Engineer: The target is a DUF1659 domain-containing protein from Peptoniphilus: MAVNVNDKKIMLKTVTSNTNPDGTVKKRSITVRNIDNNATNDSLYALSKGVGSLVDGSLASSSKITEEVFEEQA

The starting antibody Fv is: VH: EVQLVQSGAEVKKPGSSVKVSCKASGGTLSSDFASWVRQAPGQGLEWMGVIFLVENAANYAQKFQGRVTITADESTSTAYMELSSLRSEDTAVYYCARYRRGRTGTLFIAYWGQGTLVTVSS VL: NFMLTQPHSVSESPGKTVTISCTRSSGSIDSSPVQWYQQRPGSAPTTVIYDGSNRPSGVPDRFSGSIDSSSNSASLTISGLKTEDEADYYCQSLEIENLYLVFGGGTKLTVL

This is the structural model for those sequences.
């Protein structure tokens, strides 16, 4: 049985660190969902830095998430 | 100083699509982020989505998911918003908004376009 | 997710001080930056406060912003009120997980 990739979605997960008023550190996860499949890793990392600036948080991690939808070959 | 110039007013029929452009000129933008915000007559501001121009990456308000596409052309510093399946309640002024980095390092909307009136009527 | 509630209208005389509140319905007002926009009749909005209390270049220092964690609210204060300050004012914050911008309902300021 042969299987093809029918669809591919790329998402960017950015984790930021923020300091609470009580001094503890809180991490937040932010997802950007509609990303061009041709996006480079360098560009996605730069985007995560911009997201950190937008939410006023320190960049803790940047991850590319790839979803590939399989379908059976006809 | 950065200025945002939007395409002209449009009159559309229900069920059609509209595409509004927003070109940035003058000055340097500290980020390639743009938001689209609309305002129905006599109503408040309503956010539609944000694009991160470098990769045409976008997040949309849930209300518009499936009807709105926000894109950009980095080479011309132009953002676009396309809204499909238009209804009379989509009659509004559509604004583009671009970001700058403030003294604190936080990105904020620093520049607003002049607005584009889209009227949807039979 | 959350709403930002503003008074419908406020009014005050020239030279006086007015404060416009912006109360967040759920989650902490401190969790994301708060902006304020001024919109004069027939014009595009302009940003008067970003990140709670900062003024963009060109905004008069009689505009100030503050955050009150205990009431879960943000405030815009305009001192030395001028007739040109008559406008609609909107607060705005972020729903962090999805980067959704959330606007308050707007406040009409009348300068009598």
């Amino acid at each position: 049985m042969a299987v093809n990739v029918n669809d591919k979605k790329i998402m960017l997960k950015t984790v930021t660190s923020n300091t609470n008023p009580d001094g503890t550190v809180k991490k937040r996860s932010i997802t950007v969902r509609n990303i061009d499949n041709n996006a480079t890793n360098d560009s996605l990392y730069a985007l995560s830095k911009g997201v950190g600036s937008l939410v006023d948080g320190s960049l803790a991690s940047s991850s590319k998430i790839t979803e590939e939808v399989f379908e059976e070959q006809a | 100083e950065v200025q945002l110039v939007q395409s002209g007013a449009e009159v559309k029929k229900p069920g059609s699509s509209v595409k509004v452009s927003c070109k940035a000129s003058g000055g340097t933008l500290s980020s390639d982020f743009a938001s689209w915000v609309r305002q129905a007559p006599g109503q408040g501001l309503e956010w539609m989505g944000v694009i991160f121009l470098v990769e045409n990456a976008a997040n949309y308000a849930q209300k518009f998911q499936g009807r709105v596409t926000i894109t950009a052309d980095e080479s011309t510093s132009t953002a676009y918003m396309e809204l499909s399946s238009l209804r009379s309640e989509d009659t509004a002024v559509y604004y583009c908004a671009r970001y700058r980095r403030g003294r604190t390092g936080t990105l904020f909307i620093a520049y607003w376009g002049q607005g584009t009136l889209v009227t949807v009527s039979s | 997710n959350f709403m930002l509630t503003q008074p419908h209208s406020v009014s005050e005389s020239p030279g006086k001080t007015v404060t416009i509140s912006c109360t967040r319905s759920s989650g902490s007002i401190d969790s994301s930056p708060v902006q304020w926009y001024q919109q004069r009749p027939g014009s595009a909005p302009t940003t008067v406060i970003y990140d709670g209390s900062n003024r963009p270049s060109g905004v008069p220092d009689r505009f100030s912003g503050s955050i009150d964690s205990s009431s879960n609210s943000a405030s815009l204060t305009i001192s030395g009120l001028k007739t040109e300050d008559e406008a609609d004012y909107y607060c705005q914050s972020l729903e962090i997980e999805n980067l959704y911008l959330v606007f308050g309902g707007g406040t009409k300021l009348t300068v009598l």

Analyst: Every structure and outcome here is a computed prediction, not a measurement.

Engineer: Numbering sequentially along the heavy (H:) and light (L:) chains, with target residues unprefixed, does L:Leu99→Trp enhance affinity?

Analyst: No, predicted affinity is diminished. This CDR-L3 leucine nestles against the target's Ile30, Val51 and Leu54. Tryptophan yields no reliable pose, perhaps because it is too bulky for that hydrophobic patch. The start remains the working design.

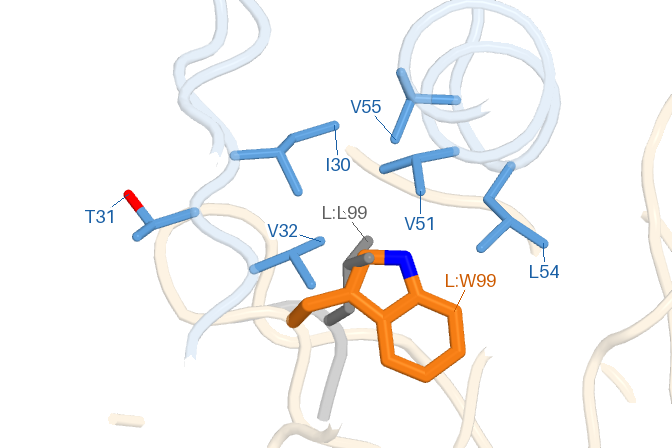
L:Leu99→Trp near Ile30, Val51 and Leu54, with the old side chain gray, the new one orange and target residues blue. The close-ups each come from a single predicted structure, whose polar contacts are dashed; the text follows the consensus of the predictions, so the two can differ.

Engineer: Does H:Phe52→Thr/H:Asn56→Thr/H:Asn59→Ile weaken the interaction?

Analyst: Yes, the modelled interaction weakens. In CDR-H2, H:Thr52 keeps Leu47 but loses Val32, and position 56 stops brushing Asn34. H:Ile59 meets Val32 and Leu47 but cannot make asparagine's hydrogen bonds to the Thr31 and Arg33 backbone. Any of these losses could contribute.

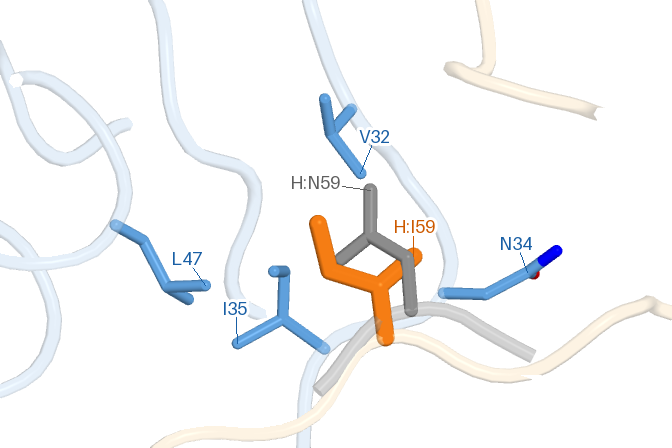
H:Asn59→Ile near Val32 and Leu47, with the old binder overlaid on the new pose.

Engineer: Is L:Ser31→Trp/L:Glu97→Tyr beneficial, detrimental or neutral?

Analyst: Detrimental, by prediction. L:Trp31 in CDR-L1 gains a backbone hydrogen bond to Arg28, and L:Tyr97 retains the backbone pairing with Thr31. The cost may lie elsewhere: H:Glu55 loses Ala39 and Ser43, and H:Asn59 its bond to Thr31.

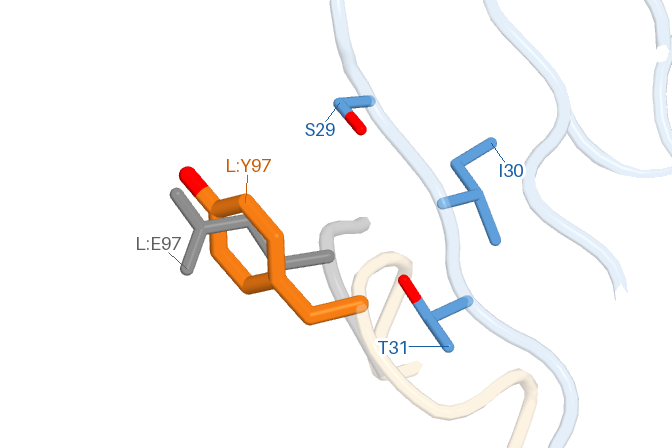
L:Glu97→Tyr beside Ser29, Ile30 and Thr31.

Engineer: Would H:Phe52→Val/H:Glu55→Asp/L:Pro33→Asn tighten or loosen the grip?

Analyst: Loosen it, the predictions say. H:Val52 loses Val32, the shorter H:Asp55 drops the Ser43 hydrogen bond, and L:Asn33 gives up proline's packing against Val55 and Asp56. Contact thins at each site, so no single mutation takes the blame.

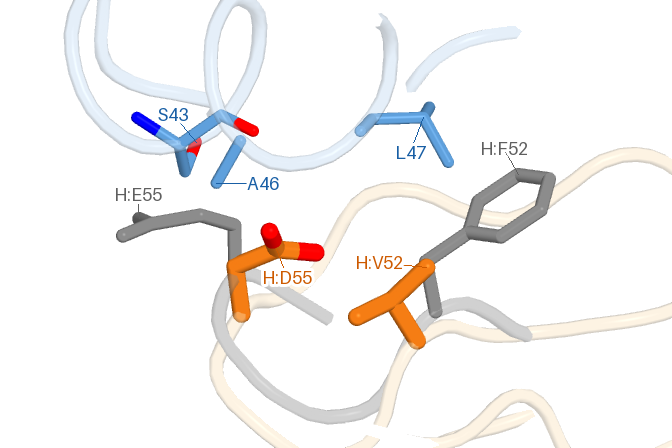
H:Glu55→Asp/H:Phe52→Val near Ser43 and Leu47, with the old binder overlaid on the new pose.

Engineer: How does H:Phe33→Lys/H:Arg101→Tyr rate?

Analyst: Most likely harmful to predicted binding. The CDR-H1 phenylalanine covers Leu47, Gly50 and Leu54 on the target helix. Lysine loses Leu47 and brings charge to a nonpolar surface. In CDR-H3, H:Tyr101 trades a hydrogen bond to Ser53 for packing. Either change could hurt.

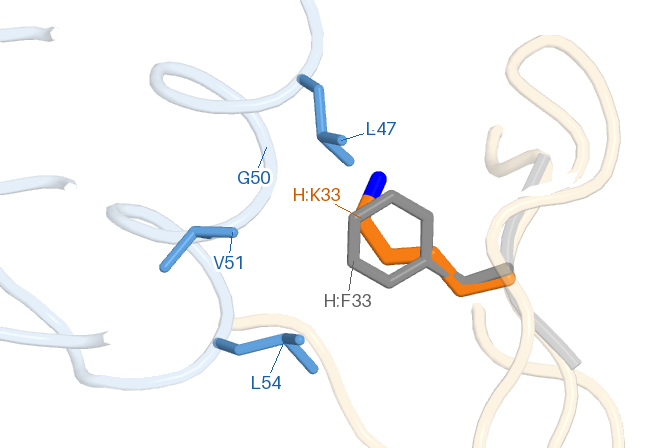
H:Phe33→Lys against Leu47, Gly50 and Leu54.

Engineer: Does H:Asn59→Asp enhance affinity over the working design?

Analyst: No, computed affinity is comparable. Aspartate stays against Val32 and bonds to Asn34 instead of the Thr31 and Arg33 backbone. That may offset the losses, which include hydrogen bonds from H:Glu55 and L:Glu97. The mutation is not kept.

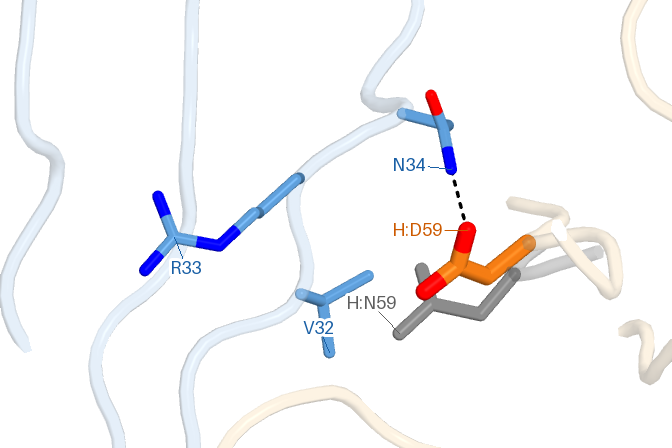
H:Asn59→Asp near Val32, Arg33 and Asn34, with the old binder overlaid on the new pose.

Engineer: Does H:Ala57→Asp/L:Asp51→His/L:Glu97→Leu weaken the interaction?

Analyst: Yes, it is predicted to, and no dependable pose emerges. L:His51 removes a negative charge near Asp56, but H:Asp57 adds one where alanine touched the hydrophobic Ile35. Position 97 had bonded to Thr31 through its backbone. Without a pose, the cause stays uncertain.

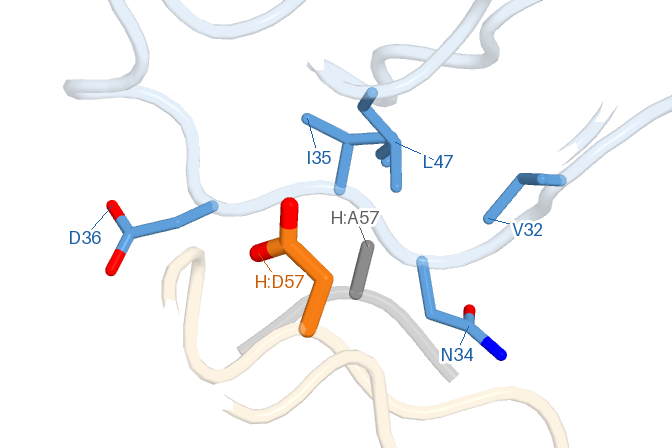
H:Ala57→Asp near Ile35, Asp36 and Leu47.

Engineer: Which label fits H:Ala57→Leu/L:Ile96→Ser: beneficial, detrimental or neutral?

Analyst: Beneficial, as modelled, and this becomes the working design. Where alanine touched Ile35, the longer H:Leu57 reaches Ser43 and Leu47 on the helix. L:Ser96 gives up packing against Arg28, Ile30 and Val55 but pairs with the Thr31 backbone. Better helix coverage may outweigh the lost packing, though this round cannot separate the mutations.

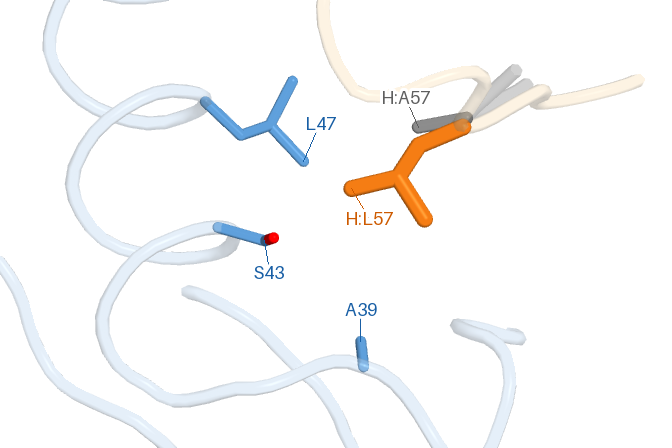
H:Ala57→Leu near Ser43 and Leu47, with the old binder overlaid on the new pose.

Engineer: Would H:Phe33→Trp/H:Thr104→Ser/H:Thr106→Arg tighten or loosen the grip?

Analyst: Tighten it, by prediction, so all three carry forward. H:Trp33 keeps the aromatic cover over the helix and adds a hydrogen bond to the Gly50 backbone, which phenylalanine's ring cannot donate. In CDR-H3, H:Arg106 replaces a hydrogen bond to Asp56 with a salt bridge, while position 104 loses its faint contact there. Both new bonds plausibly help, but neither is isolated.

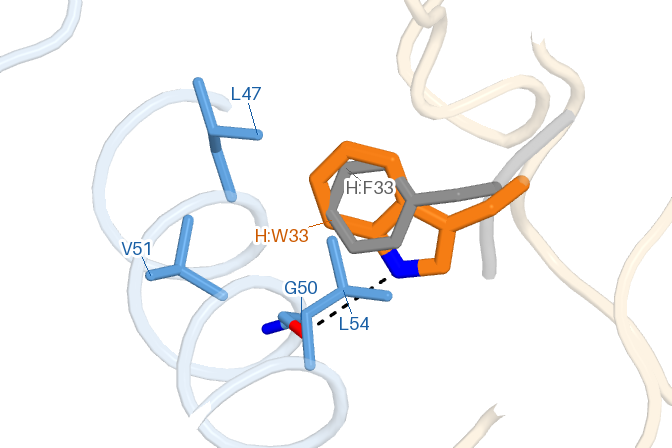
H:Phe33→Trp against Leu47, Gly50, Val51 and Leu54.

Engineer: How would you rate L:Leu99→Val?

Analyst: Most likely harmful to computed binding. Valine retains Val32, Val51 and Leu54 but falls short of Ile30. Since tryptophan also fares worse, the site appears to need leucine's size and shape as well as its hydrophobicity.

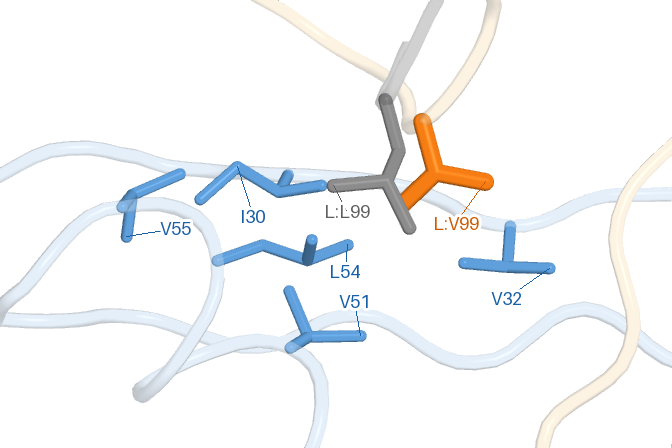
L:Leu99→Val among Ile30, Val32, Val51 and Leu54.

Engineer: Does H:Glu55→Asp/H:Leu107→Ile/L:Ser96→Asp enhance affinity?

Analyst: No, expected affinity is diminished. H:Asp55 holds Ser43 but loses Ala46. H:Ile107 preserves the contacts with Ser53 and Leu54, and L:Asp96 gains a backbone bond to Arg28. Elsewhere, H:Trp33 loses its Gly50 bond while CDR-H3 gains others. These mixed changes give no clear cause.

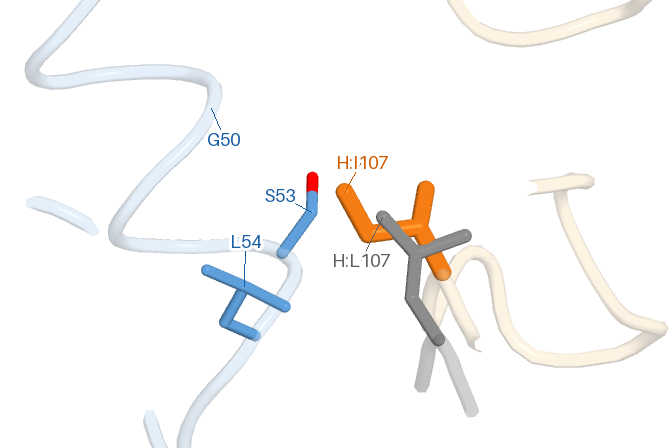
H:Leu107→Ile beside Gly50, Ser53 and Leu54.

Engineer: Does L:Leu94→Val/L:Ser96→Tyr weaken the interaction?

Analyst: No, the predicted interaction is essentially unaffected. L:Val94 loses Val55, while L:Tyr96 rests against Arg28 and Val55, which serine only grazes in the working design. Loss and gain may cancel, and neither mutation is kept.

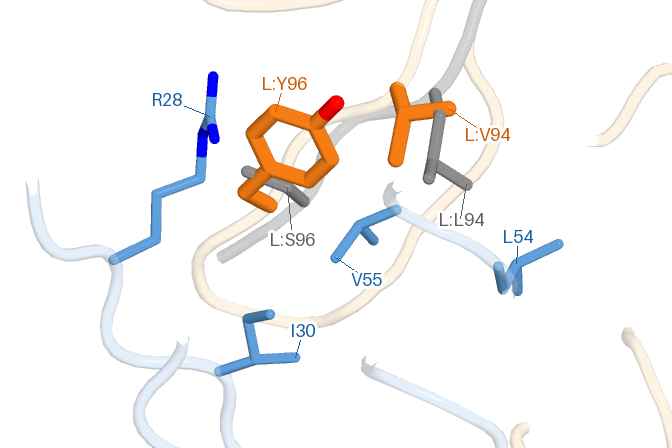
L:Ser96→Tyr/L:Leu94→Val near Arg28, Ile30 and Val55.

Engineer: Is H:Trp33→Glu/H:Arg106→Asn beneficial, detrimental or neutral?

Analyst: Strongly detrimental, as computed. H:Glu33 merely skims Gly50, giving up tryptophan's packing and hydrogen bond, and the uncharged H:Asn106 cannot form a salt bridge with Asp56. Losing both anchors together probably explains the large drop.

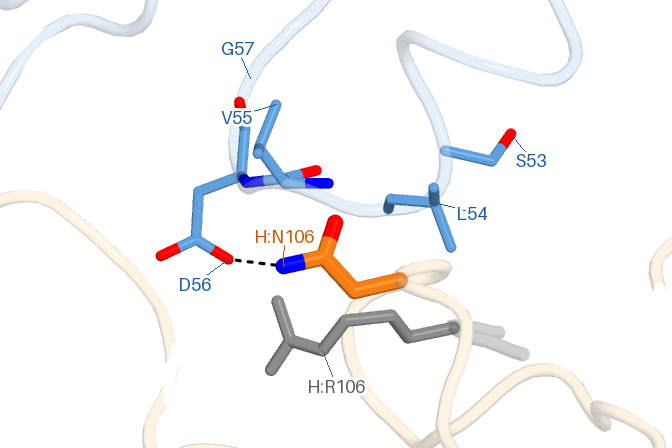
H:Arg106→Asn near Ser53, Val55 and Asp56.

Engineer: Would H:Phe52→Tyr/L:Leu99→Arg tighten or loosen the grip?

Analyst: Loosen it greatly, by prediction, leaving no trustworthy pose. Arginine would put a charge where leucine sits among Ile30, Val32, Val51 and Leu54. Tyrosine adds a hydroxyl to a ring lying against Ala46, Leu47 and Gly50. Burying either polar group could be costly.

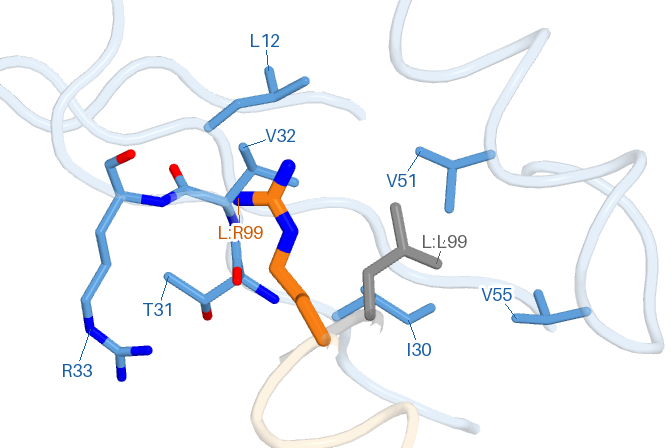
L:Leu99→Arg near Ile30, Val32 and Val51, with the variant overlaid on the earlier design's pose.

Engineer: How does H:Arg101→Tyr rate on its own?

Analyst: Most likely very harmful to modelled binding. Tyrosine leans on Ser53, which arginine now hardly reaches. Meanwhile H:Trp33 loses its Gly50 bond, H:Phe52 leaves Gly50 and H:Glu55 leaves Ala46. The ring may unsettle the fit along the helix, but H:Arg106 gains contacts, so the size of the drop is not well explained.

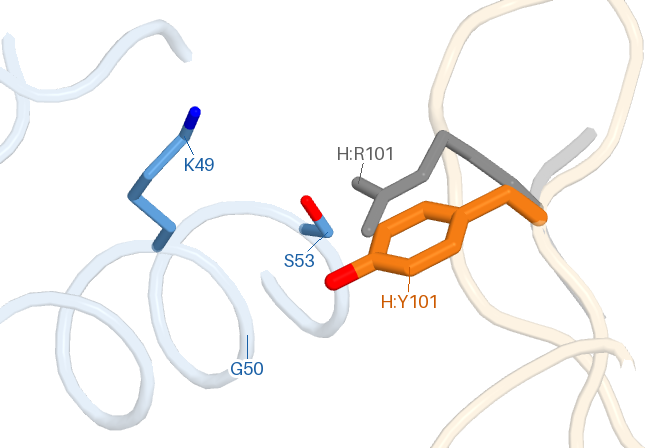
H:Arg101→Tyr near Lys49, Gly50 and Ser53, with the old binder overlaid on the new pose.

Engineer: Does L:Ser96→Ile enhance affinity over the working design?

Analyst: Yes, predicted affinity is enhanced, and the mutation stays. Isoleucine, the starting residue, fits against Arg28, Ile30 and Val55, where serine makes only glancing contact. This suggests that H:Leu57 drives the gain in the round that introduces the serine, although the surrounding sequence differs.

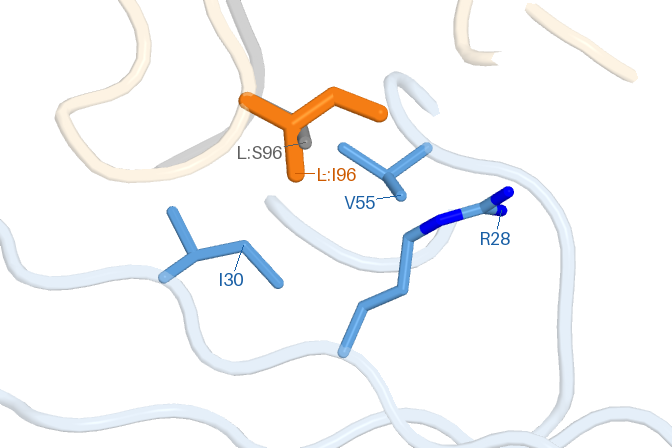
L:Ser96→Ile against Arg28, Ile30 and Val55.

Engineer: Which design ranks highest overall?

Analyst: The one carrying H:Phe33→Trp/H:Ala57→Leu/H:Thr104→Ser/H:Thr106→Arg. It has a confidently modelled interface and is predicted to bind far better than the start: VH: EVQLVQSGAEVKKPGSSVKVSCKASGGTLSSDWASWVRQAPGQGLEWMGVIFLVENLANYAQKFQGRVTITADESTSTAYMELSSLRSEDTAVYYCARYRRGRSGRLFIAYWGQGTLVTVSS VL: NFMLTQPHSVSESPGKTVTISCTRSSGSIDSSPVQWYQQRPGSAPTTVIYDGSNRPSGVPDRFSGSIDSSSNSASLTISGLKTEDEADYYCQSLEIENLYLVFGGGTKLTVL

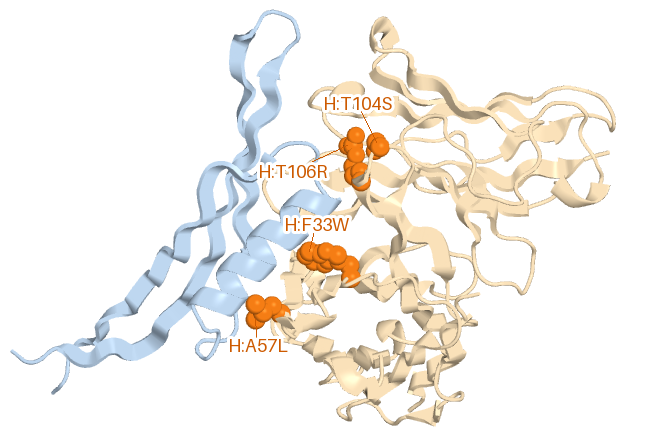
The final complex, with the target pale blue, the binder pale orange and side chains that differ from the start as orange spheres.

Engineer: What does this target want from a binder?

Analyst: The predictions favor hydrophobic cover over the helix from Ser43 to Leu54, with aromatics at H:Trp33, H:Phe52 and H:Tyr99 and aliphatic side chains at H:Leu57 and H:Leu107. Around Ile30 they favor L:Leu99 and L:Ile96, both supported by single mutations. At the polar edges, the best design pairs a positive H:Arg106 with Asp56 and hydrogen-bonds H:Glu55 to Ser43, L:Asn98 to Arg33 and the L:Glu97 backbone to Thr31.

They disfavor resizing L:Leu99 and putting tyrosine in place of H:Arg101. Less certainly, since these mutations come in combinations, they also disfavor shrinking H:Phe52, shortening H:Glu55, and replacing H:Trp33, H:Leu57 or L:Leu99 with a charged residue.